Scientist: The target is the putative peptidyl-tRNA hydrolase PTRHD1.

Target sequence: MHRGVGPAFRVVRKMAASGAEPQVLVQYLVLRKDLSQAPFSWPAGALVAQACHAATAALHTHRDHPHTAAYLQELGRMRKVVLEAPDETTLKELAETLQQKNIDHMLWLEQPENIATCIALRPYPKEEVGQYLKKFRLFK

Starting binder sequence: LQELYEEILELINQFIANVQAYADRHPDIAEEDLAYMLNQFEIALEMAAREMEEYREEYSEEELEEIRAMMSELLDLYREKKQRLLERHRQ

Structure prediction before any mutation:
Amino acid sequence: MHRGVGPAFRVVRKMAASGAEPQVLVQYLVLRKDLSQAPFSWPAGALVAQACHAATAALHTHRDHPHTAAYLQELGRMRKVVLEAPDETTLKELAETLQQKNIDHMLWLEQPENIATCIALRPYPKEEVGQYLKKFRLFK
Amino acid sequence: LQELYEEILELINQFIANVQAYADRHPDIAEEDLAYMLNQFEIALEMAAREMEEYREEYSEEELEEIRAMMSELLDLYREKKQRLLERHRQ
Repeated sequence: MHRGVGPAFRVVRKMAASGAEPQVLVQYLVLRKDLSQAPFSWPAGALVAQACHAATAALHTHRDHPHTAAYLQELGRMRKVVLEAPDETTLKELAETLQQKNIDHMLWLEQPENIATCIALRPYPKEEVGQYLKKFRLFK
Repeated sequence: LQELYEEILELINQFIANVQAYADRHPDIAEEDLAYMLNQFEIALEMAAREMEEYREEYSEEELEEIRAMMSELLDLYREKKQRLLERHRQ
């Protein structure tokens, strides 16, 4: 008799199966660096807003995932890492890769321009997503 | 069902054993870091219990009541094992 198994039960199985090392939950963001540079020259506040939009959307959309719940349980332990992408094409290619690999994320489309500005993942153990993000450097 | 109960019980016991082994290898670990590890699993169990109720189309009302009672018992058991582990660490 096969009963449906949701994401929470899969996390229970995975945690029990892996060694009990402390898992650092991180919310990764990938923000377009070119928006800060000519010709766009967006002010820092606009870029920060993009990251906030994406991060908030990812947390809300995936609020029923146990990693998101655990991440938000202790607000003082929340970790975010903001990486930079050079342009919109690179950001969209990353979004396609994450979708193909079933990595939960939000691609923020800013209006009225209808352009992609930032990807935010839901919180993940650092090791689960590092391979998809290792080519991106910290946003400066 | 009994198979589901035994699976979850085994997962609980396996996780607790893994955390105890980790604590034994790292006797200077802070209590709050052990608690954080243990709380992550507790949250996952709580959410799994809720998840099973959301898949109610696969279960009768009687099966749902049995699952609810079972998960409550397993969560209480996990919390007891968590507290014993933390108390032992405080020693």

All structures and effects on binding here are computed, and none has been tested experimentally.

The first variant changes the binder's Gln14 to Met and Met52 to Tyr. Gln14 rests against the target's Ala16, while Met52 has no steady contact. Does the pair sacrifice binding strength?

Colleague: No, predicted strength is preserved. Met14 still rests against Ala16, and Tyr52 finds no lasting partner. We keep the starting design.

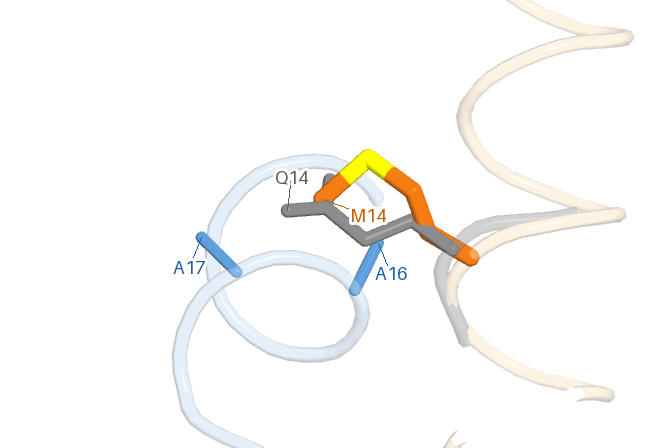
Gln14 to Met near the target's Ala16 and Ala17, with the old side chain gray, the new one orange and target residues blue. Only one of the repeated predictions is pictured each time, with dashes for its possible hydrogen bonds; the text follows the consensus of the predictions, so the two can differ.

Scientist: The binder's Asn39, in helix 2, has no steady contact with the target. What happens to affinity with Asn39 to Leu?

Colleague: Predicted affinity rises. Leu39 packs against the target's Glu74, and the backbone of the binder's Glu32 gains a hydrogen bond to Arg77. Even a charged side chain like glutamate has a nonpolar stem, which leucine probably covers. This becomes the best design so far.

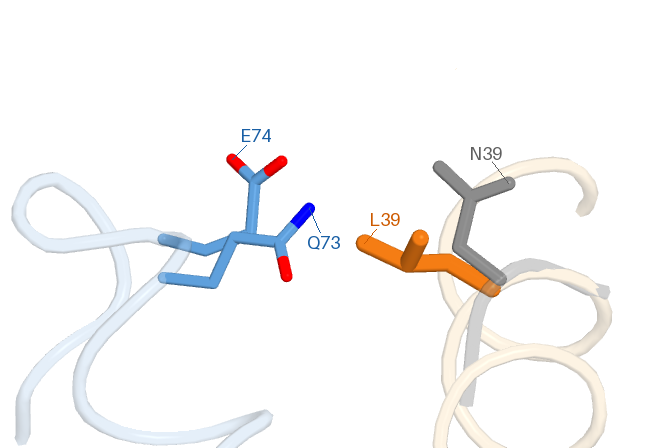
Asn39 to Leu beside the target's Gln73 and Glu74.

Scientist: In that design, the binder's Ala44 touches the target's Pro66. What's the likely effect of Ala44 to Gln?

Colleague: Likely a large loss in binding. The complex has no reliable predicted arrangement, so I can't describe new contacts. Perhaps the helix lies too close to the target here to fit a longer, polar side chain. Ala44 stays.

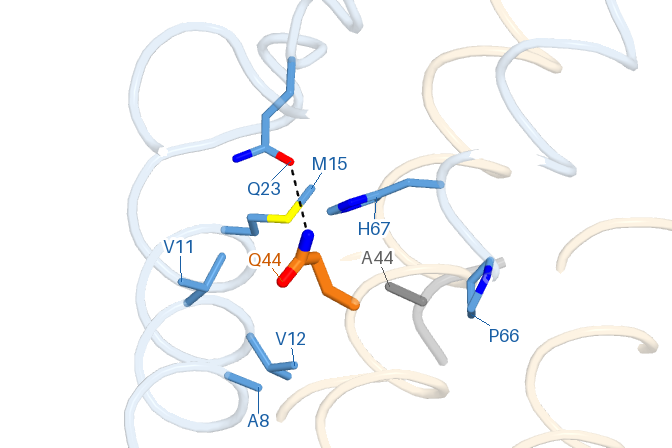
Ala44 to Gln among the target's Val11, Met15, Pro66 and His67.

Scientist: Ile8, in the binder's helix 1, leans on the target's Phe9. Does Ile8 to Phe cost binding strength?

Colleague: No, modeled strength is about the same. The new ring leans on Phe9 too, and its extra bulk seems to add nothing. We keep Ile8.

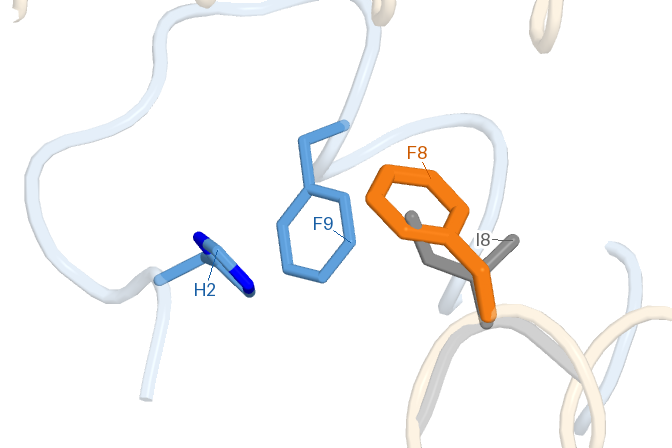
Ile8 to Phe near the target's His2 and Phe9.

Scientist: The binder's Met47 lies against the target's Asp64, His65, Pro66 and Ala69. How does affinity respond to Met47 to Phe?

Colleague: It rises in the prediction. Phe47 covers Asp64, Pro66 and Ala69. Elsewhere, the binder's Arg50 gains a salt bridge to Asp64, and its Asn18 a hydrogen bond to the target's Ser18 backbone. The gain may owe as much to those adjustments as to the ring. Phe47 joins Leu39 in the best design so far.

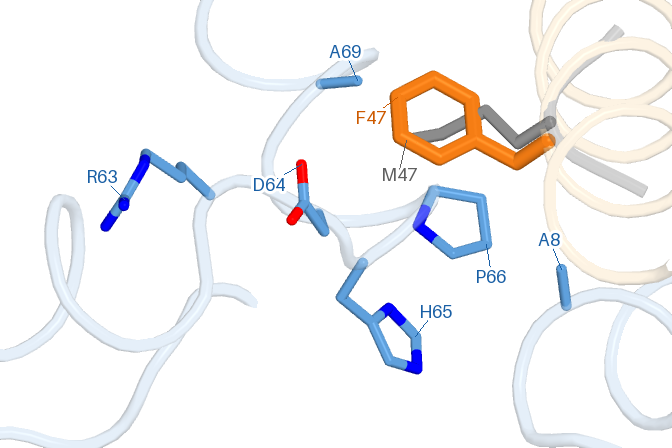
Met47 to Phe beside the target's Asp64, His65, Pro66 and Ala69.

Scientist: The binder's Glu51 hydrogen-bonds to the target backbone at Gly6, Ala8 and Phe9. What should we expect from Glu51 to Tyr?

Colleague: Likely a loss in binding. Tyr51 bonds to the backbone of Gly4 instead and lies along Gly4, Val5 and Gly6. A carboxylate suits the exposed backbone NH groups at the start of a target helix, and tyrosine probably can't fill that role. Glu51 stays.

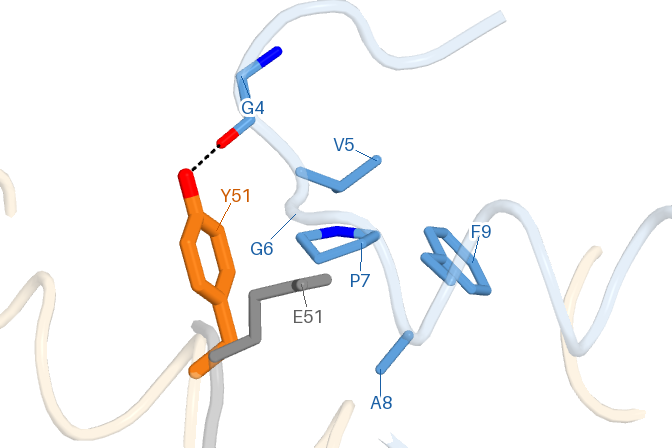
Glu51 to Tyr along the target's Gly4 through Phe9.

Scientist: Now take the binder's Tyr36 to Phe with Gln40 to Ile. Tyr36 contacts the target's Glu74 and Arg77, and Gln40 hydrogen-bonds to its Gln23 backbone. Is binding strength sacrificed?

Colleague: No, predicted strength improves greatly. Phe36 keeps those contacts and adds the target's Leu25 and Ala70. Ile40 gives up the hydrogen bond and nestles against Met15, Gln23 and Leu25. Burying nonpolar groups around Leu25 plausibly explains the gain, though I can't divide the credit between the substitutions. Both enter the best design so far.

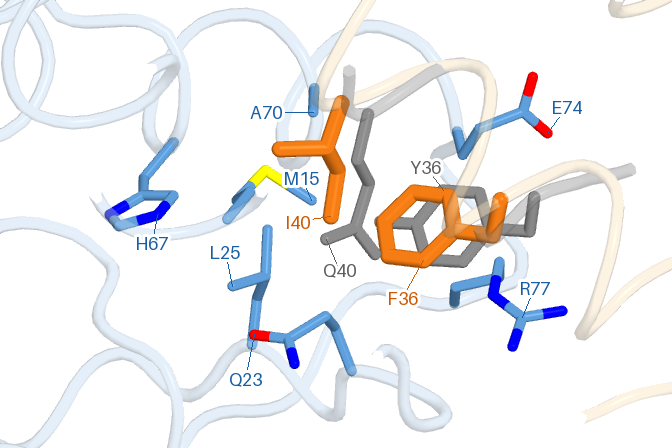
Tyr36 to Phe and Gln40 to Ile near the target's Met15, Gln23, Leu25, Ala70, Glu74 and Arg77.

Scientist: The binder's Phe47 now spans the target's Asp64, His65, Pro66 and Ala69. What happens to affinity with Phe47 to Ala?

Colleague: Computed affinity holds steady, although Ala47 only grazes the target's Ala8, Asp64 and Pro66. The contacts don't explain that, but the ring appears dispensable in this design despite the earlier gain. With no improvement, we keep Phe47.

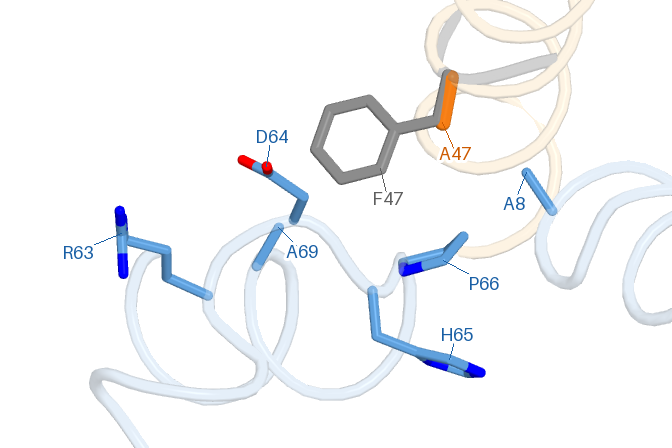
Phe47 to Ala near the target's Ala8, Asp64, Pro66 and Ala69.

Scientist: The binder's Tyr55 touches the target's Gly4. What's the likely effect of Tyr55 to Asn?

Colleague: Likely no real change in binding. Asn55 makes no steady contact, suggesting that this touch near the target's N-terminus contributes little. Tyr55 stays.

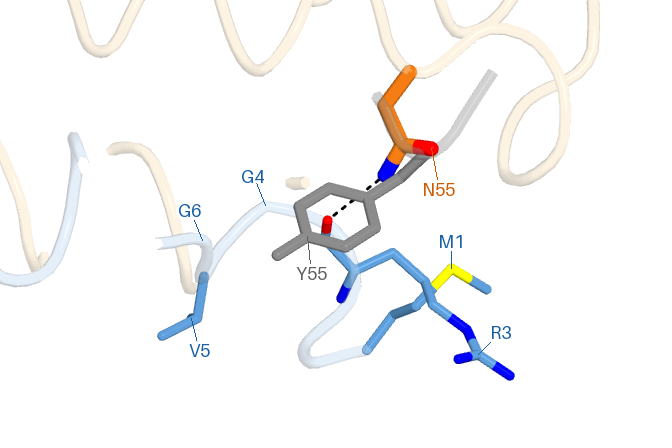
Tyr55 to Asn near the target's Arg3, Gly4 and Val5.

Scientist: The binder's Asn18 hydrogen-bonds to the target backbone at Ala16 and Ser18 and touches Ala20. Does Asn18 to Tyr sacrifice strength?

Colleague: No, predicted strength is preserved. Tyr18 loses those bonds and rests on the target's Gly19. Perhaps the packing compensates, or the bonds are worth little because water can supply them too. We keep Asn18.

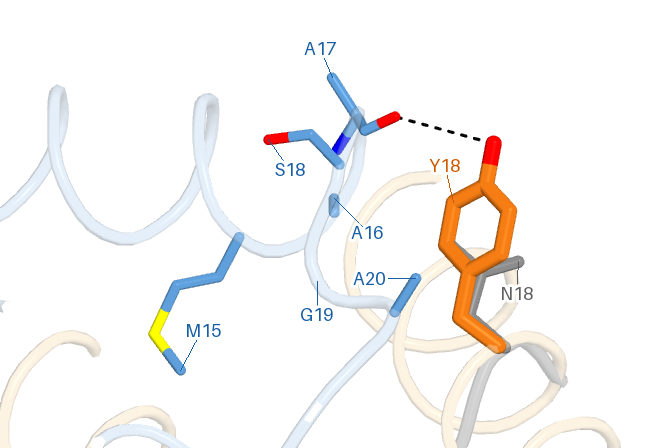
Asn18 to Tyr beside the target's Ala16, Ser18, Gly19 and Ala20.

Scientist: The binder's Phe41 packs against the target's Val12 and Met15. Where does affinity go with Phe41 to Tyr?

Colleague: It holds steady in the model. Tyr41 keeps that packing and adds a hydrogen bond to the Val12 backbone. The bond may only repay the cost of taking the hydroxyl out of water. Phe41 stays.

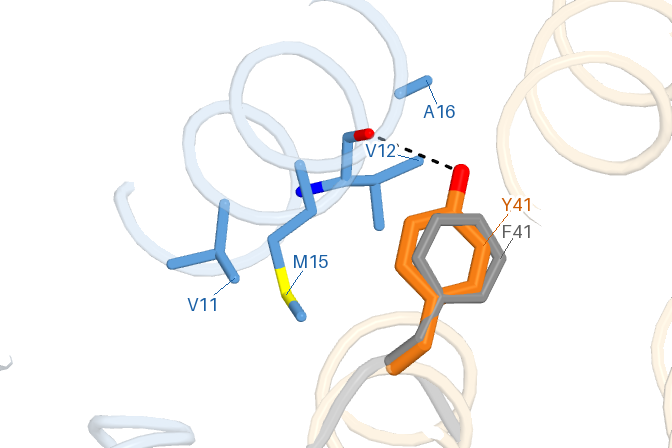
Phe41 to Tyr against the target's Val12 and Met15.

Scientist: The binder's Glu7 touches the target's Phe9 and forms a salt bridge with Arg13. Its Tyr22 lies over the target's Ala20, Glu21 and Pro22. What's the likely effect of Glu7 to Thr with Tyr22 to Glu?

Colleague: Likely a loss in binding. Thr7 has no steady contact, and Glu22 reaches only Ala20. The lost salt bridge, reduced packing or a negative charge near the target's Glu21 could each contribute, and this variant can't separate them. Neither substitution is kept.

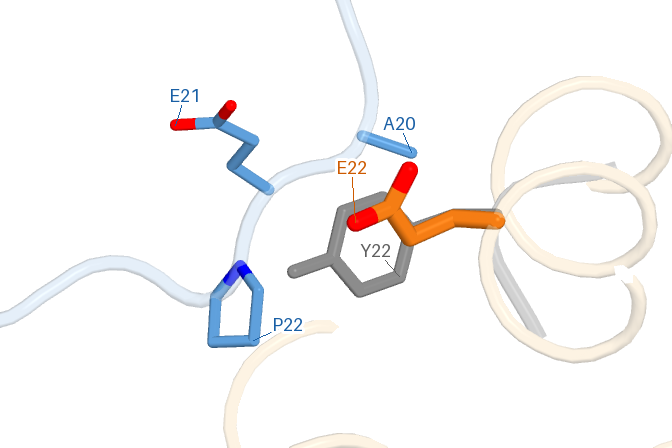
Tyr22 to Glu beside the target's Ala20, Glu21 and Pro22.

Scientist: In the best design so far, Glu51 packs against the target's Gly6 and Ala8 and hydrogen-bonds to their backbone. Does Glu51 to Leu sacrifice strength?

Colleague: Yes, a great deal of predicted strength is lost. Leu51 touches only Ala8, and its side chain cannot form hydrogen bonds. Together with the tyrosine result, this suggests the site needs a polar partner for its backbone. We keep Glu51.

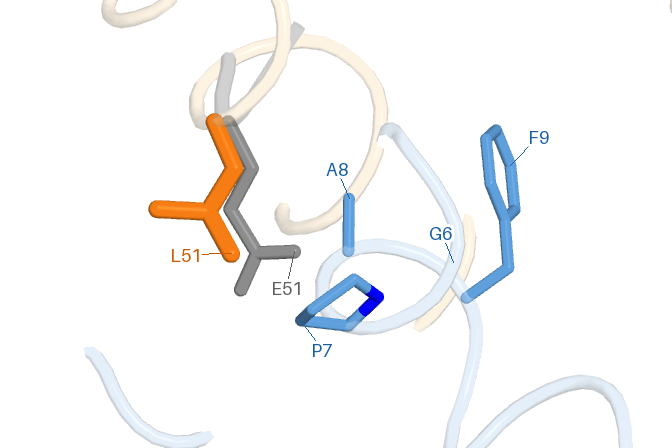
Glu51 to Leu near the target's Gly6, Pro7, Ala8 and Phe9.

Scientist: Back to the binder's Tyr55, resting on the target's Gly4. What happens to affinity with Tyr55 to Met?

Colleague: Predicted affinity holds steady. Met55 also rests on Gly4. Since asparagine does about as well without that contact, the position seems permissive. Tyr55 remains.

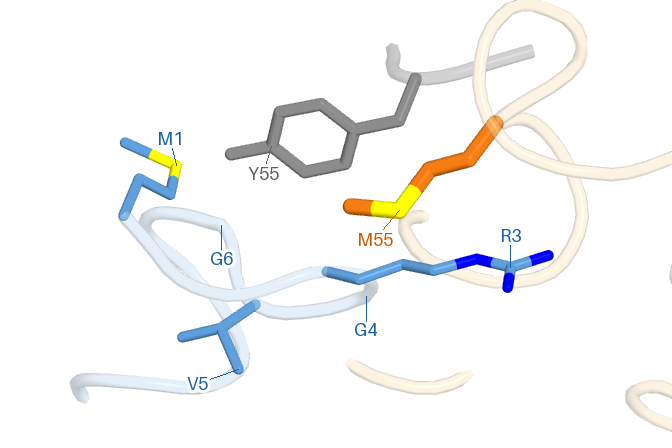
Tyr55 to Met near the target's Arg3, Gly4 and Val5.

Scientist: What about the binder's Asn18 to Tyr together with Glu58 to Asp? Asn18 bonds to the target's Ala16 and Ser18 backbone, while Glu58 has no lasting contact.

Colleague: Likely no real change in binding. Tyr18 lies on the target's Gly19 and Ala20, and Asp58 has no steady partner either. Again, Asn18's hydrogen bonds look replaceable. Neither substitution is carried forward.

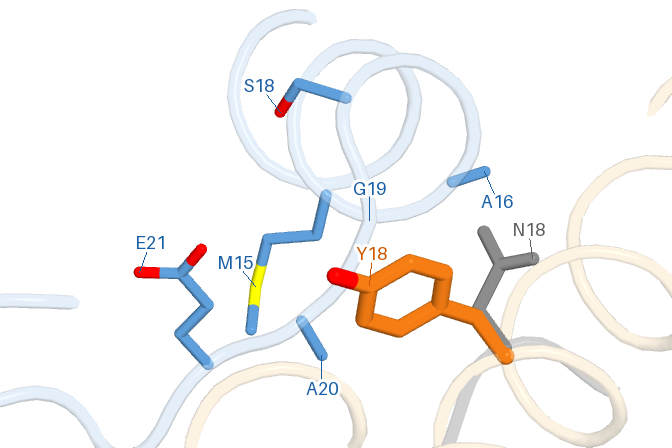
Asn18 to Tyr near the target's Ala16, Ser18, Gly19 and Ala20.

Scientist: The binder's Ile40 sits against the target's Met15, Gln23 and Leu25. Does Ile40 to Asn cost strength?

Colleague: Yes, predicted strength drops sharply. Asn40 only brushes Met15 and Ala70, and the binder's Phe36 loses its hold on Leu25, Ala70 and Arg77. Isoleucine probably both fills a nonpolar site and supports the neighboring ring, which a short polar side chain can't do. Ile40 stays.

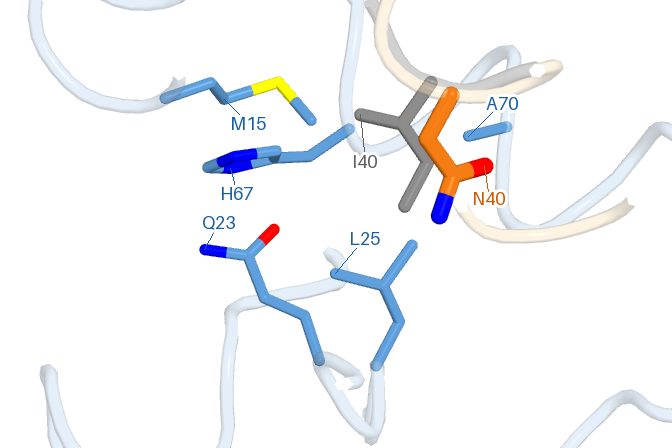
Ile40 to Asn among the target's Met15, Gln23, Leu25 and Ala70.

Scientist: What happens to affinity with the binder's Gln14 to Ile and Glu51 to Phe? Gln14 touches the target's Ala16, and Glu51 bonds to the Gly6 and Ala8 backbone.

Colleague: Predicted affinity falls. Ile14 still touches Ala16, but Phe51 shifts to the target's Gly4 and Val5 without those bonds, and the binder's Ala48 loses contact with Ala8 and Phe9. The other substitutions at 51 make Phe51 the likelier cause, though this variant doesn't isolate it. We keep neither.

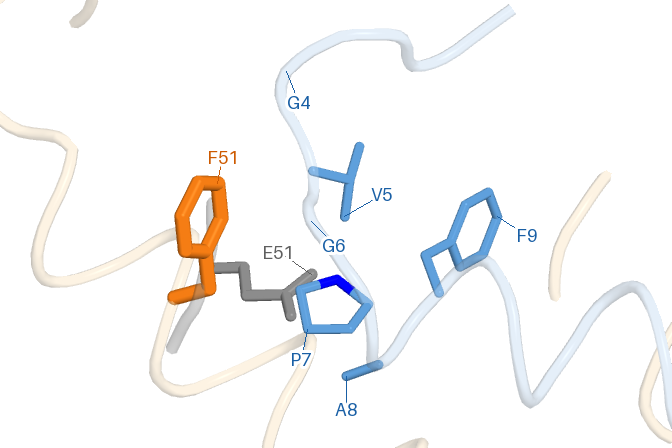
Glu51 to Phe along the target's Gly4 through Phe9.

Scientist: The binder's Leu11 packs against the target's Phe9, Val12, Arg13 and Ala16. What's the likely effect of Leu11 to Phe?

Colleague: Likely no real change in binding. Phe11 covers the same residues, so either nonpolar side chain seems to fit. The binder's Glu7 loses its salt bridge to Arg13, hinting that the bridge isn't essential. Leu11 stays.

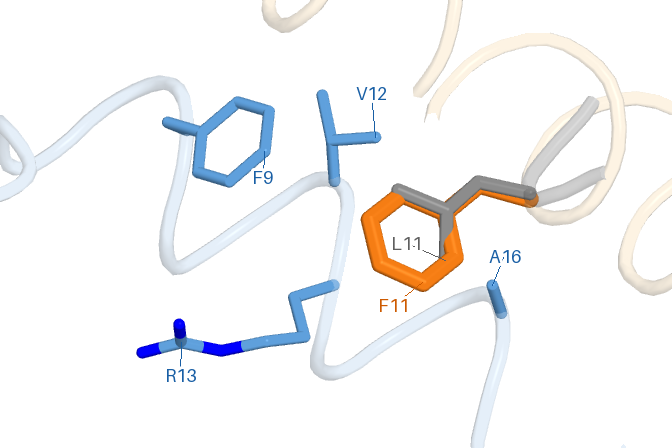
Leu11 to Phe against the target's Phe9, Val12, Arg13 and Ala16.

Scientist: Which design is best overall?

Colleague: The one carrying Tyr36 to Phe, Asn39 to Leu, Gln40 to Ile and Met47 to Phe, all in helix 2. It is predicted to bind far better than the starting design, with a confidently modeled interface.

Final binder sequence: LQELYEEILELINQFIANVQAYADRHPDIAEEDLAFMLLIFEIALEFAAREMEEYREEYSEEELEEIRAMMSELLDLYREKKQRLLERHRQ

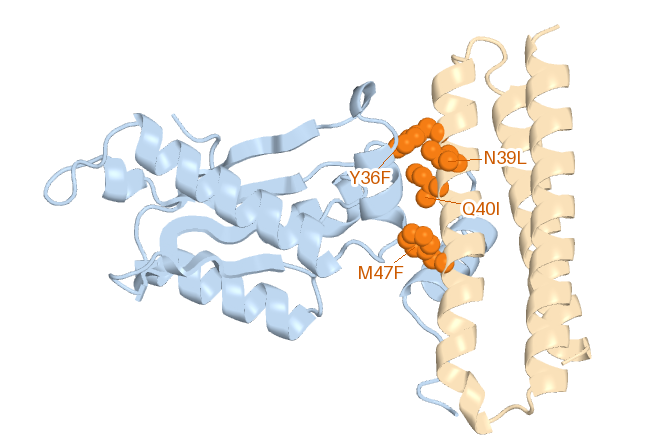
The final complex, with the target pale blue, the binder pale orange and side chains that differ from the start as orange spheres.

Scientist: So what does this target want from a binder?

Colleague: The predictions favor a nonpolar cluster on helix 2, with Ile40 against the target's Met15 and Leu25, Phe36 beside it, and Leu39 against the target's Gln73 and Glu74. They also favor a small residue at binder position 44, facing the target's Val11 and Pro66, and glutamate at 51 to hydrogen-bond to the target backbone at Gly6 and Ala8.

The binder's Leu11 and Phe41 cover the target's Val12 region and tolerate similar side chains. Binder positions 8, 18 and 55 also accept the alternatives tried. At 47, phenylalanine is favored over methionine, yet alanine does about as well as phenylalanine in the improved design.

The predictions argue against a short polar residue at 40, a long one like glutamine at 44, nonpolar or aromatic replacements for Glu51, and giving up the binder's Glu7 and Tyr22 together.